# A nanobody against a four-helix bundle, one mutation at a time

The surface that this nanobody covers is helical, with a group of leucines lying among charged and polar side chains. It belongs to the target, a four-helix bundle protein.

Target sequence: MAIHTELPIYKLTYELMLLTMELTKHMPRELKATLGRKLHEECFNLTILVYRANCATAKTPHLDMLLERVQVTELLFRLARDLRAISTGQYSRGFELTDKIGRQGNGWRKHSASSPAAPPSRR

Starting nanobody sequence: QLQLVESGGGLVQAGGSLRLSCTASGSVYAMGWFRQGPGKEREFVAYIVLVIDETYYADSVKGRFTISRDNAKNTLYLQMNSLKSEDTAVYYCAATYLRNRRWYKVWGKGTRVTVSS

Computed backbone of the complex, before any changes:
Amino acid sequence: MAIHTELPIYKLTYELMLLTMELTKHMPRELKATLGRKLHEECFNLTILVYRANCATAKTPHLDMLLERVQVTELLFRLARDLRAISTGQYSRGFELTDKIGRQGNGWRKHSASSPAAPPSRR
Amino acid sequence: QLQLVESGGGLVQAGGSLRLSCTASGSVYAMGWFRQGPGKEREFVAYIVLVIDETYYADSVKGRFTISRDNAKNTLYLQMNSLKSEDTAVYYCAATYLRNRRWYKVWGKGTRVTVSS
């Protein structure tokens, strides 16, 4: 079992957390306290779900939840743009990360269904 | 083909209250309200992300406006209290939904709110 902090998908979720911290600095006051907080919570939850999937023998329940929460996170980034809390360019940076996390999470789920559960390697 | 129908706008005195409603013709992931005052750009008012039951408010309306939902009727409400002349605007319902892995946004036709002294 590989340590989860070395997983490519974990590194993507960590990058997403750092981006969220950067973007929330400039949000309007009320949205910073609510939408910004929720974005941080969802991004942190993604890292937890990667950890749980890495540790679990039965990985599918954790990976299904990961994929659901990635979709929620993507919706929240889209909302942040629509509410003018972030720019279109900032949204594109967030979307690129959620898209990569979603693709890698789905690949990991497929791998787990066909073989002993190890996370997808970087190469 | 998702449609949004707003109602509840009208003329009200400063300090008064109004309740707006918006009914969606189908399932949505998020819904909310924007407004456009005379000569101004459209601005965010209040929004709910239905799938996680999280609500968000603009600084200018926090504490005065409350968003709520009737799940059975697929209807969103905006309770507007302590209305000010600055709240005069056309209020638009908006919703976000997912189809074929793509996000779409749809707008209602708007309902006018006028706050007088």

Residues are numbered sequentially along each chain, not by an antibody convention. All structures and outcomes here come from computer modelling, so they are plausible predictions that no experiment has checked. Each mutant makes one change to the running best, initially the starting nanobody, and is compared with it.

## Thr96→Ile

This mutant is expected to be a much weaker binder. Thr96 rests against target Leu75, whereas with isoleucine the model finds no reliable placement for the nanobody. The mutation removes a hydroxyl and adds bulk, but there are no dependable contacts to show which matters.

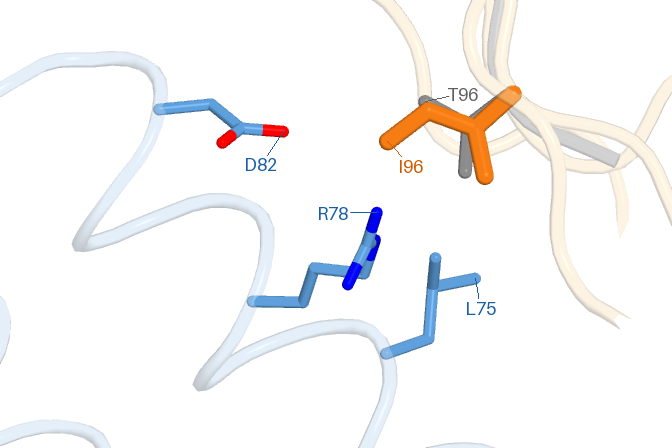
Thr96→Ile laid onto the earlier design's pose, with the old side chain gray, the new one orange, and target Leu75, Arg78 and Asp82 blue. The close-ups each come from a single predicted structure, whose polar contacts are dashed; the description keeps to bonds found in a majority of the models.

## Val49→Ile

Isoleucine at position 49 is inferior by the score. Valine only grazes target Leu75, Leu76 and Leu79. Isoleucine packs against all three, but binder Ile52 loses its contact with target Leu76. The extra carbon may improve local packing at a neighbour's expense.

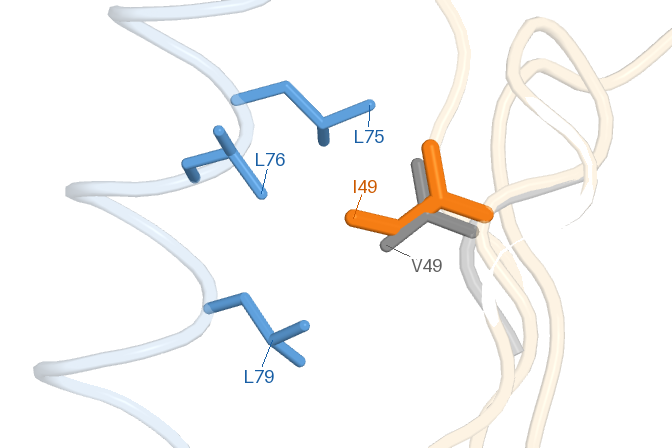
Val49→Ile beside target Leu75, Leu76 and Leu79.

## Tyr47→Val

A weaker binder is expected from this mutation. The tyrosine lies against target Leu79, which valine hardly reaches. Although some contacts form elsewhere, binder Tyr29, Phe34 and Phe44 each lose one with a target leucine. The large ring probably helps seat this whole hydrophobic face.

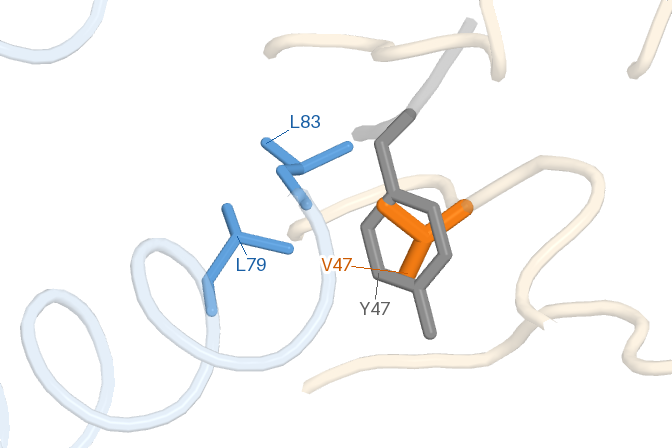
Tyr47→Val with target Leu79 and Leu83.

## Lys105→Leu

By the score, this mutant is far inferior. Lys105 touches target Asp82 and forms a salt bridge with it, while the leucine version yields no trustworthy complex. Leucine has neither a charge nor a hydrogen-bonding side chain, so it may leave the carboxylate without a partner.

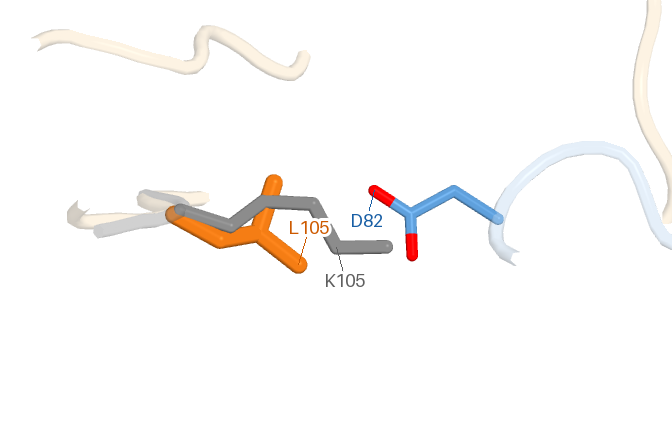
Lys105→Leu laid onto the earlier design's pose, near target Asp82.

## Val49→Phe

Phenylalanine here is expected to make a much weaker binder. Valine's light contact with target Leu75, Leu76 and Leu79 gives way to an uncertain binding arrangement. Taken with the isoleucine result, this suggests limited room at position 49.

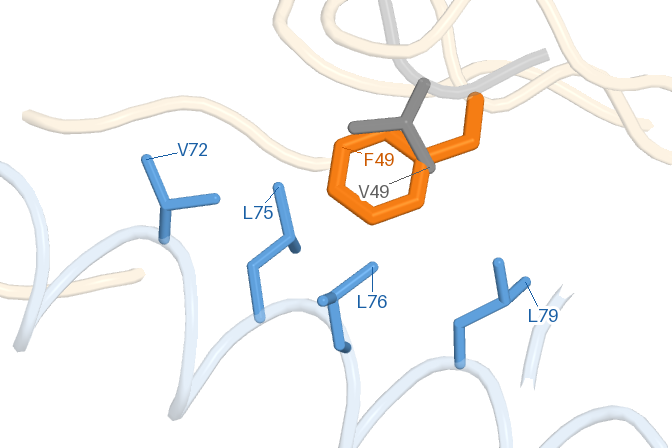
Val49→Phe with target Val72, Leu75, Leu76 and Leu79.

## Trp103→Ile

This mutant is far inferior by the score, and the starting design remains the running best. Trp103 lies across target Gln71, Leu75 and Arg78 and hydrogen-bonds to Glu74. With isoleucine, the nanobody cannot be placed with confidence, plausibly because both the broad ring and its hydrogen-bond donor are gone.

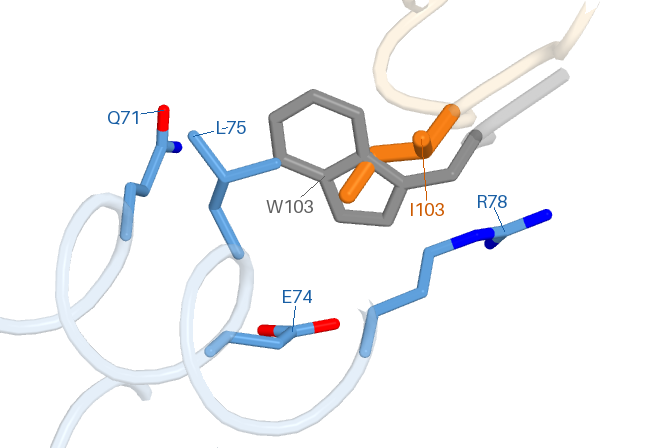
Trp103→Ile beside target Gln71, Glu74, Leu75 and Arg78.

## Lys105→Thr

The threonine mutant is expected to be a stronger binder and becomes the running best. It gives up the salt bridge to target Asp82 but still packs there, and it hydrogen-bonds to both Asp82 and Arg78. A hydroxyl can donate and accept hydrogen bonds, which may suit this oppositely charged pair. Elsewhere, binder Leu98 and Trp103 gain packing against target Gln71 and Glu74 respectively, while binder Lys62 loses its salt bridge to target Glu30.

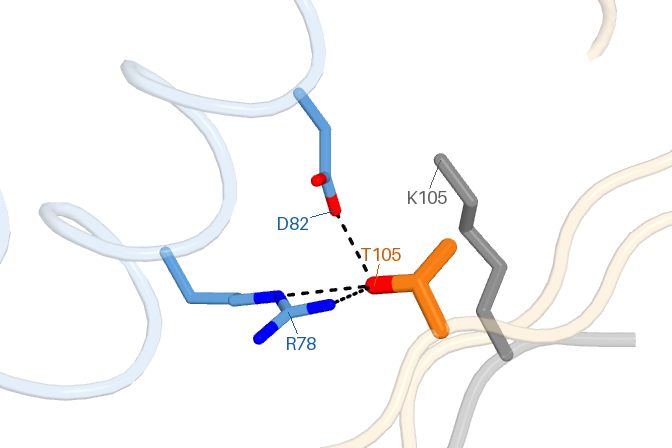
Lys105→Thr with target Arg78 and Asp82.

## Tyr29→Gln

Glutamine at position 29 is superior by the score and is carried forward with Thr105. The tyrosine packs against target Leu75, whereas glutamine only brushes it. The contacts do not explain the improvement, but the aromatic ring appears dispensable.

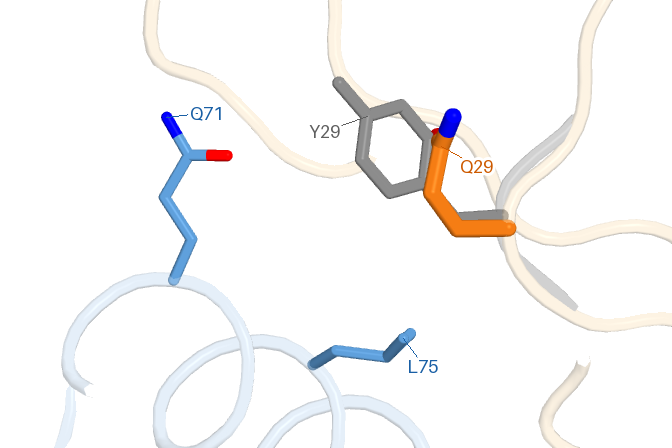
Tyr29→Gln near target Gln71 and Leu75.

## Thr105→His

A much weaker binder is expected with histidine. It keeps the packing and hydrogen bond to target Asp82 but lacks threonine's bond to target Arg78. Despite some gains elsewhere, binder Thr96 leaves target Leu75, and binder Glu41 loses a salt bridge to target Arg84. The bulkier ring may shift the surrounding interface.

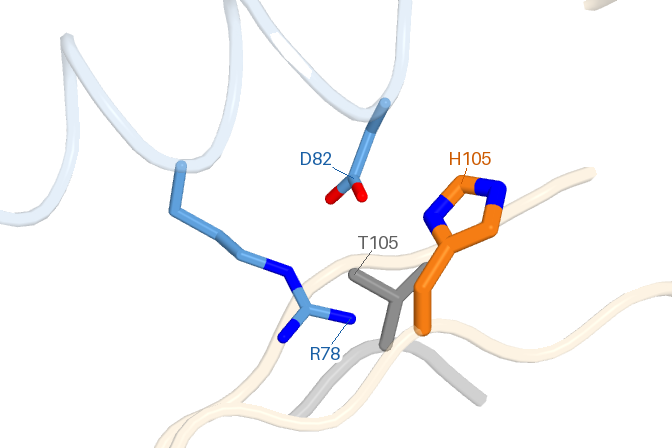
Thr105→His beside target Arg78 and Asp82.

## Thr105→Asp

Aspartate is far inferior by the score. It trades threonine's two hydrogen bonds for a salt bridge with target Arg78, but also puts a negative charge close to target Asp82. Repulsion probably outweighs the attraction. The salt bridge from binder Arg101 to target Asp99 is lost as well.

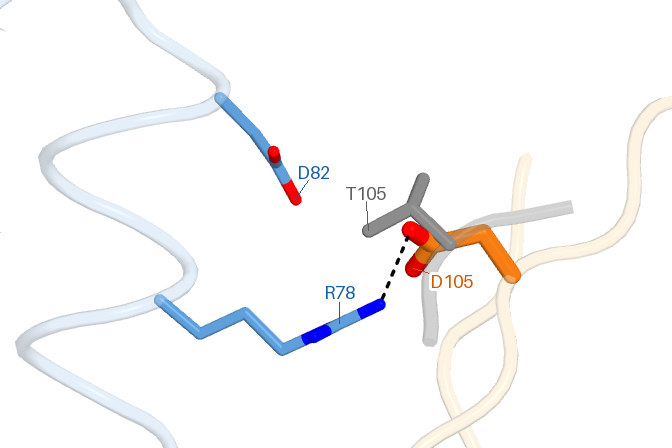
Thr105→Asp with target Arg78 and Asp82.

## Val49→Phe

Made now alongside Gln29 and Thr105, this mutation is again expected to give a much weaker binder. Valine here packs against target Leu75, and phenylalanine reaches Val72 and Leu76 too. Other contacts rearrange: some form, but binder Phe34, Phe44 and Ile52 part from target Asp82, Leu31 and Lys38 respectively. The ring seems to fit only by displacing its surroundings.

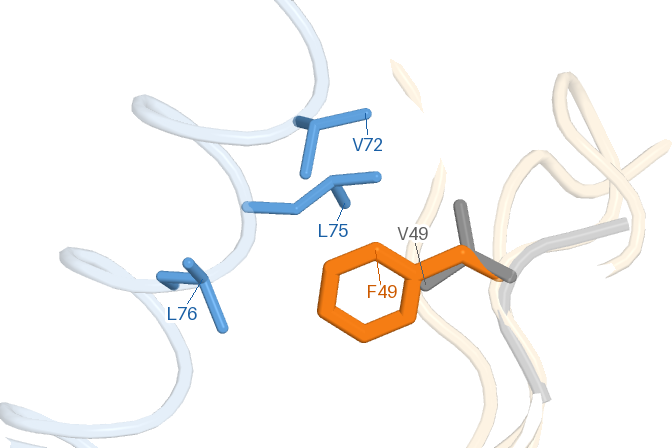
Val49→Phe with the old binder laid onto the new pose, showing target Val72, Leu75 and Leu76.

## Tyr56→His

By the score, this mutant is inferior. Tyr56 spans target Thr34, Leu35 and Leu79, while histidine keeps only Thr34. The smaller, more polar ring seems less able to cover the two leucines.

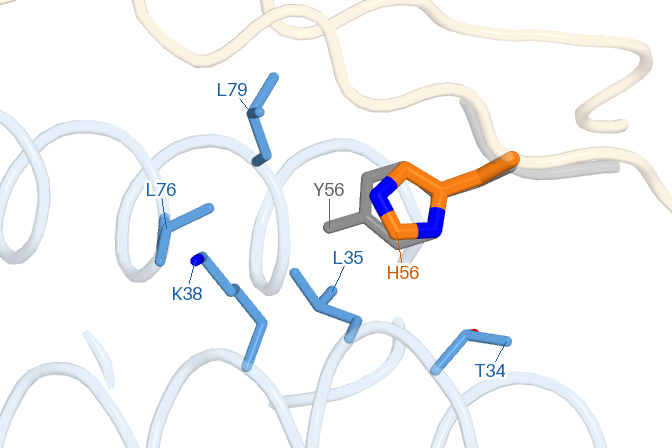
Tyr56→His with target Thr34, Leu35, Lys38, Leu76 and Leu79.

## Thr96→Ile

In the current running best, this mutation is expected to give a stronger binder, and it is kept. Threonine touches only target Leu75, whereas isoleucine packs against Leu75, Arg78 and Leu79. Binder Gln29 also settles against target Leu75.

Broader nonpolar contact is a likely reason for the gain, yet the same mutation fares very poorly in the starting design. Gln29, Thr105 or both may let the interface accommodate it, though no mutant separates their roles. The value of a mutation can depend on the sequence around it.

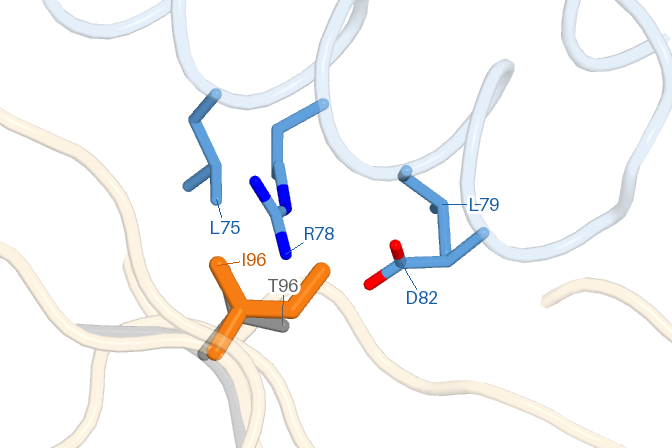
Thr96→Ile beside target Leu75, Arg78, Leu79 and Asp82.

## Ile96→Gln

Glutamine at position 96 is far inferior by the score. Of isoleucine's three target partners it retains only Leu75, and binder Gln29 and Val49 both lose contact with that leucine. New packing elsewhere does not compensate. A polar amide is probably a poor match for this leucine-lined spot.

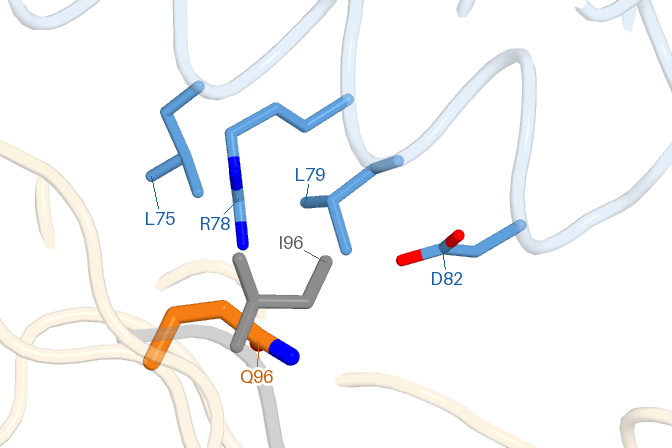
Ile96→Gln with target Leu75, Arg78, Leu79 and Asp82.

## Trp103→Lys

This mutant is expected to be a much weaker binder. Lysine preserves the contacts with target Leu75 and Arg78, hydrogen-bonds to Gln71 and forms a salt bridge with Glu74. However, it lacks tryptophan's packing against the last two. As with isoleucine here, the likely deficit is a broad, flat surface, which favourable charge does not replace.

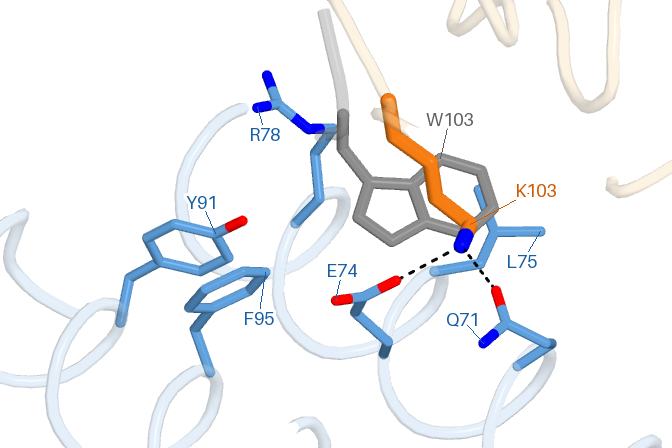
Trp103→Lys with target Gln71, Glu74, Leu75, Arg78, Tyr91 and Phe95.

## Tyr56→Pro

Proline is far inferior by the score. Like histidine, it keeps target Thr34 and loses Leu35 and Leu79. Nearby contacts also shift, with binder Ile52 leaving target Val72. Proline restricts the backbone and removes an amide hydrogen, which may explain the larger penalty.

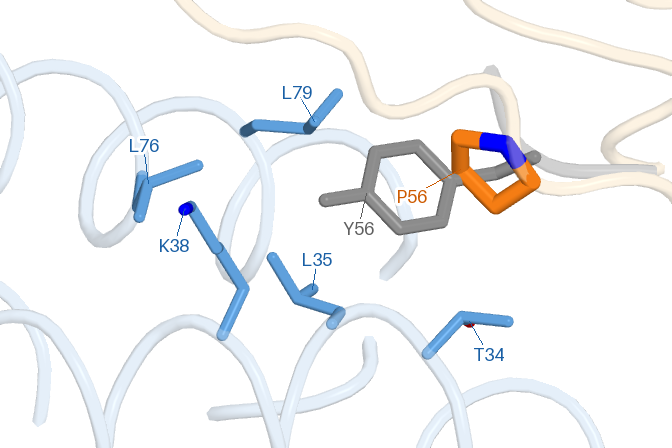
Tyr56→Pro beside target Thr34, Leu35, Lys38, Leu76 and Leu79.

## Thr105→Glu

With glutamate, a much weaker binder is expected. Threonine's hydrogen bonds give way to a salt bridge with target Arg78 and a like charge near target Asp82, and binder Ile96 loses target Leu79. The longer side chain apparently does not escape the conflict seen with aspartate.

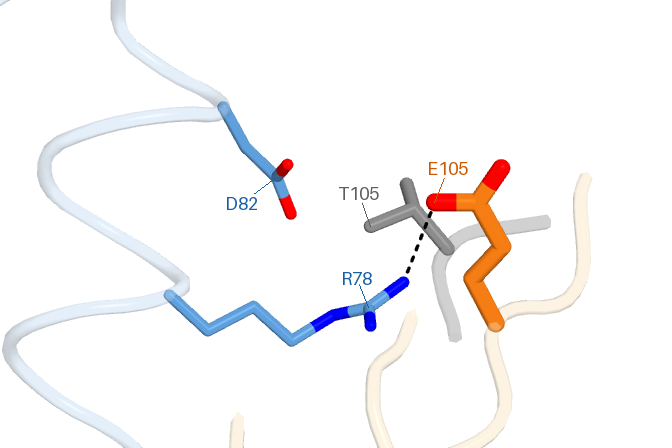
Thr105→Glu with target Arg78 and Asp82.

## The resulting design

The best design of the series carries Tyr29→Gln/Thr96→Ile/Lys105→Thr. It is expected to be a much stronger binder than the start, and its interface is modelled with confidence.

Final sequence: QLQLVESGGGLVQAGGSLRLSCTASGSVQAMGWFRQGPGKEREFVAYIVLVIDETYYADSVKGRFTISRDNAKNTLYLQMNSLKSEDTAVYYCAAIYLRNRRWYTVWGKGTRVTVSS

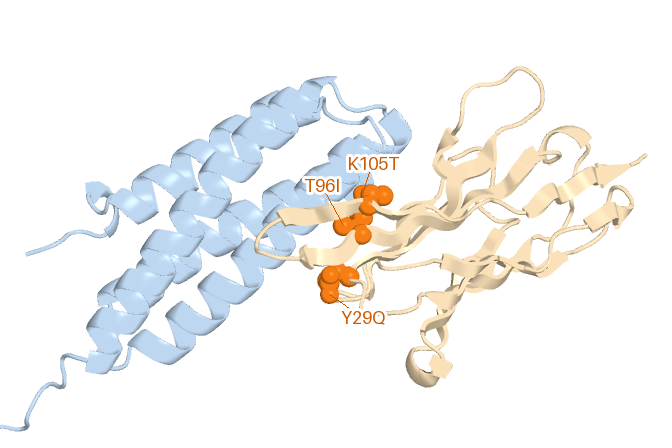
The whole final complex, with the target pale blue, the binder pale orange and the side chains that differ from the start as orange spheres.

## What this target wants from a binder

The predictions favour well-fitted hydrophobic cover over the target's leucines, especially Leu75 and Leu79. On the binder, that means tyrosines at 47 and 56, a compact valine at 49, and isoleucine at 96 when Gln29 and Thr105 are present. Binder Phe34, Phe44 and Ile52 extend the packing, although no mutant tests them.

Beside this patch, the predictions favour tryptophan at binder position 103, lying across target Gln71, Glu74, Leu75 and Arg78. At binder position 105 they favour a small, neutral hydroxyl side chain that can bond to both target Arg78 and Asp82. Binder position 29 does better with glutamine than with tyrosine.

The binder changes to avoid, according to the model, are extra bulk at 49, smaller replacements for the rings at 47, 56 and 103, glutamine at 96, and leucine, histidine or an acid at 105. An added contact or salt bridge is no assurance of a better design if it crowds a neighbour or brings like charges together.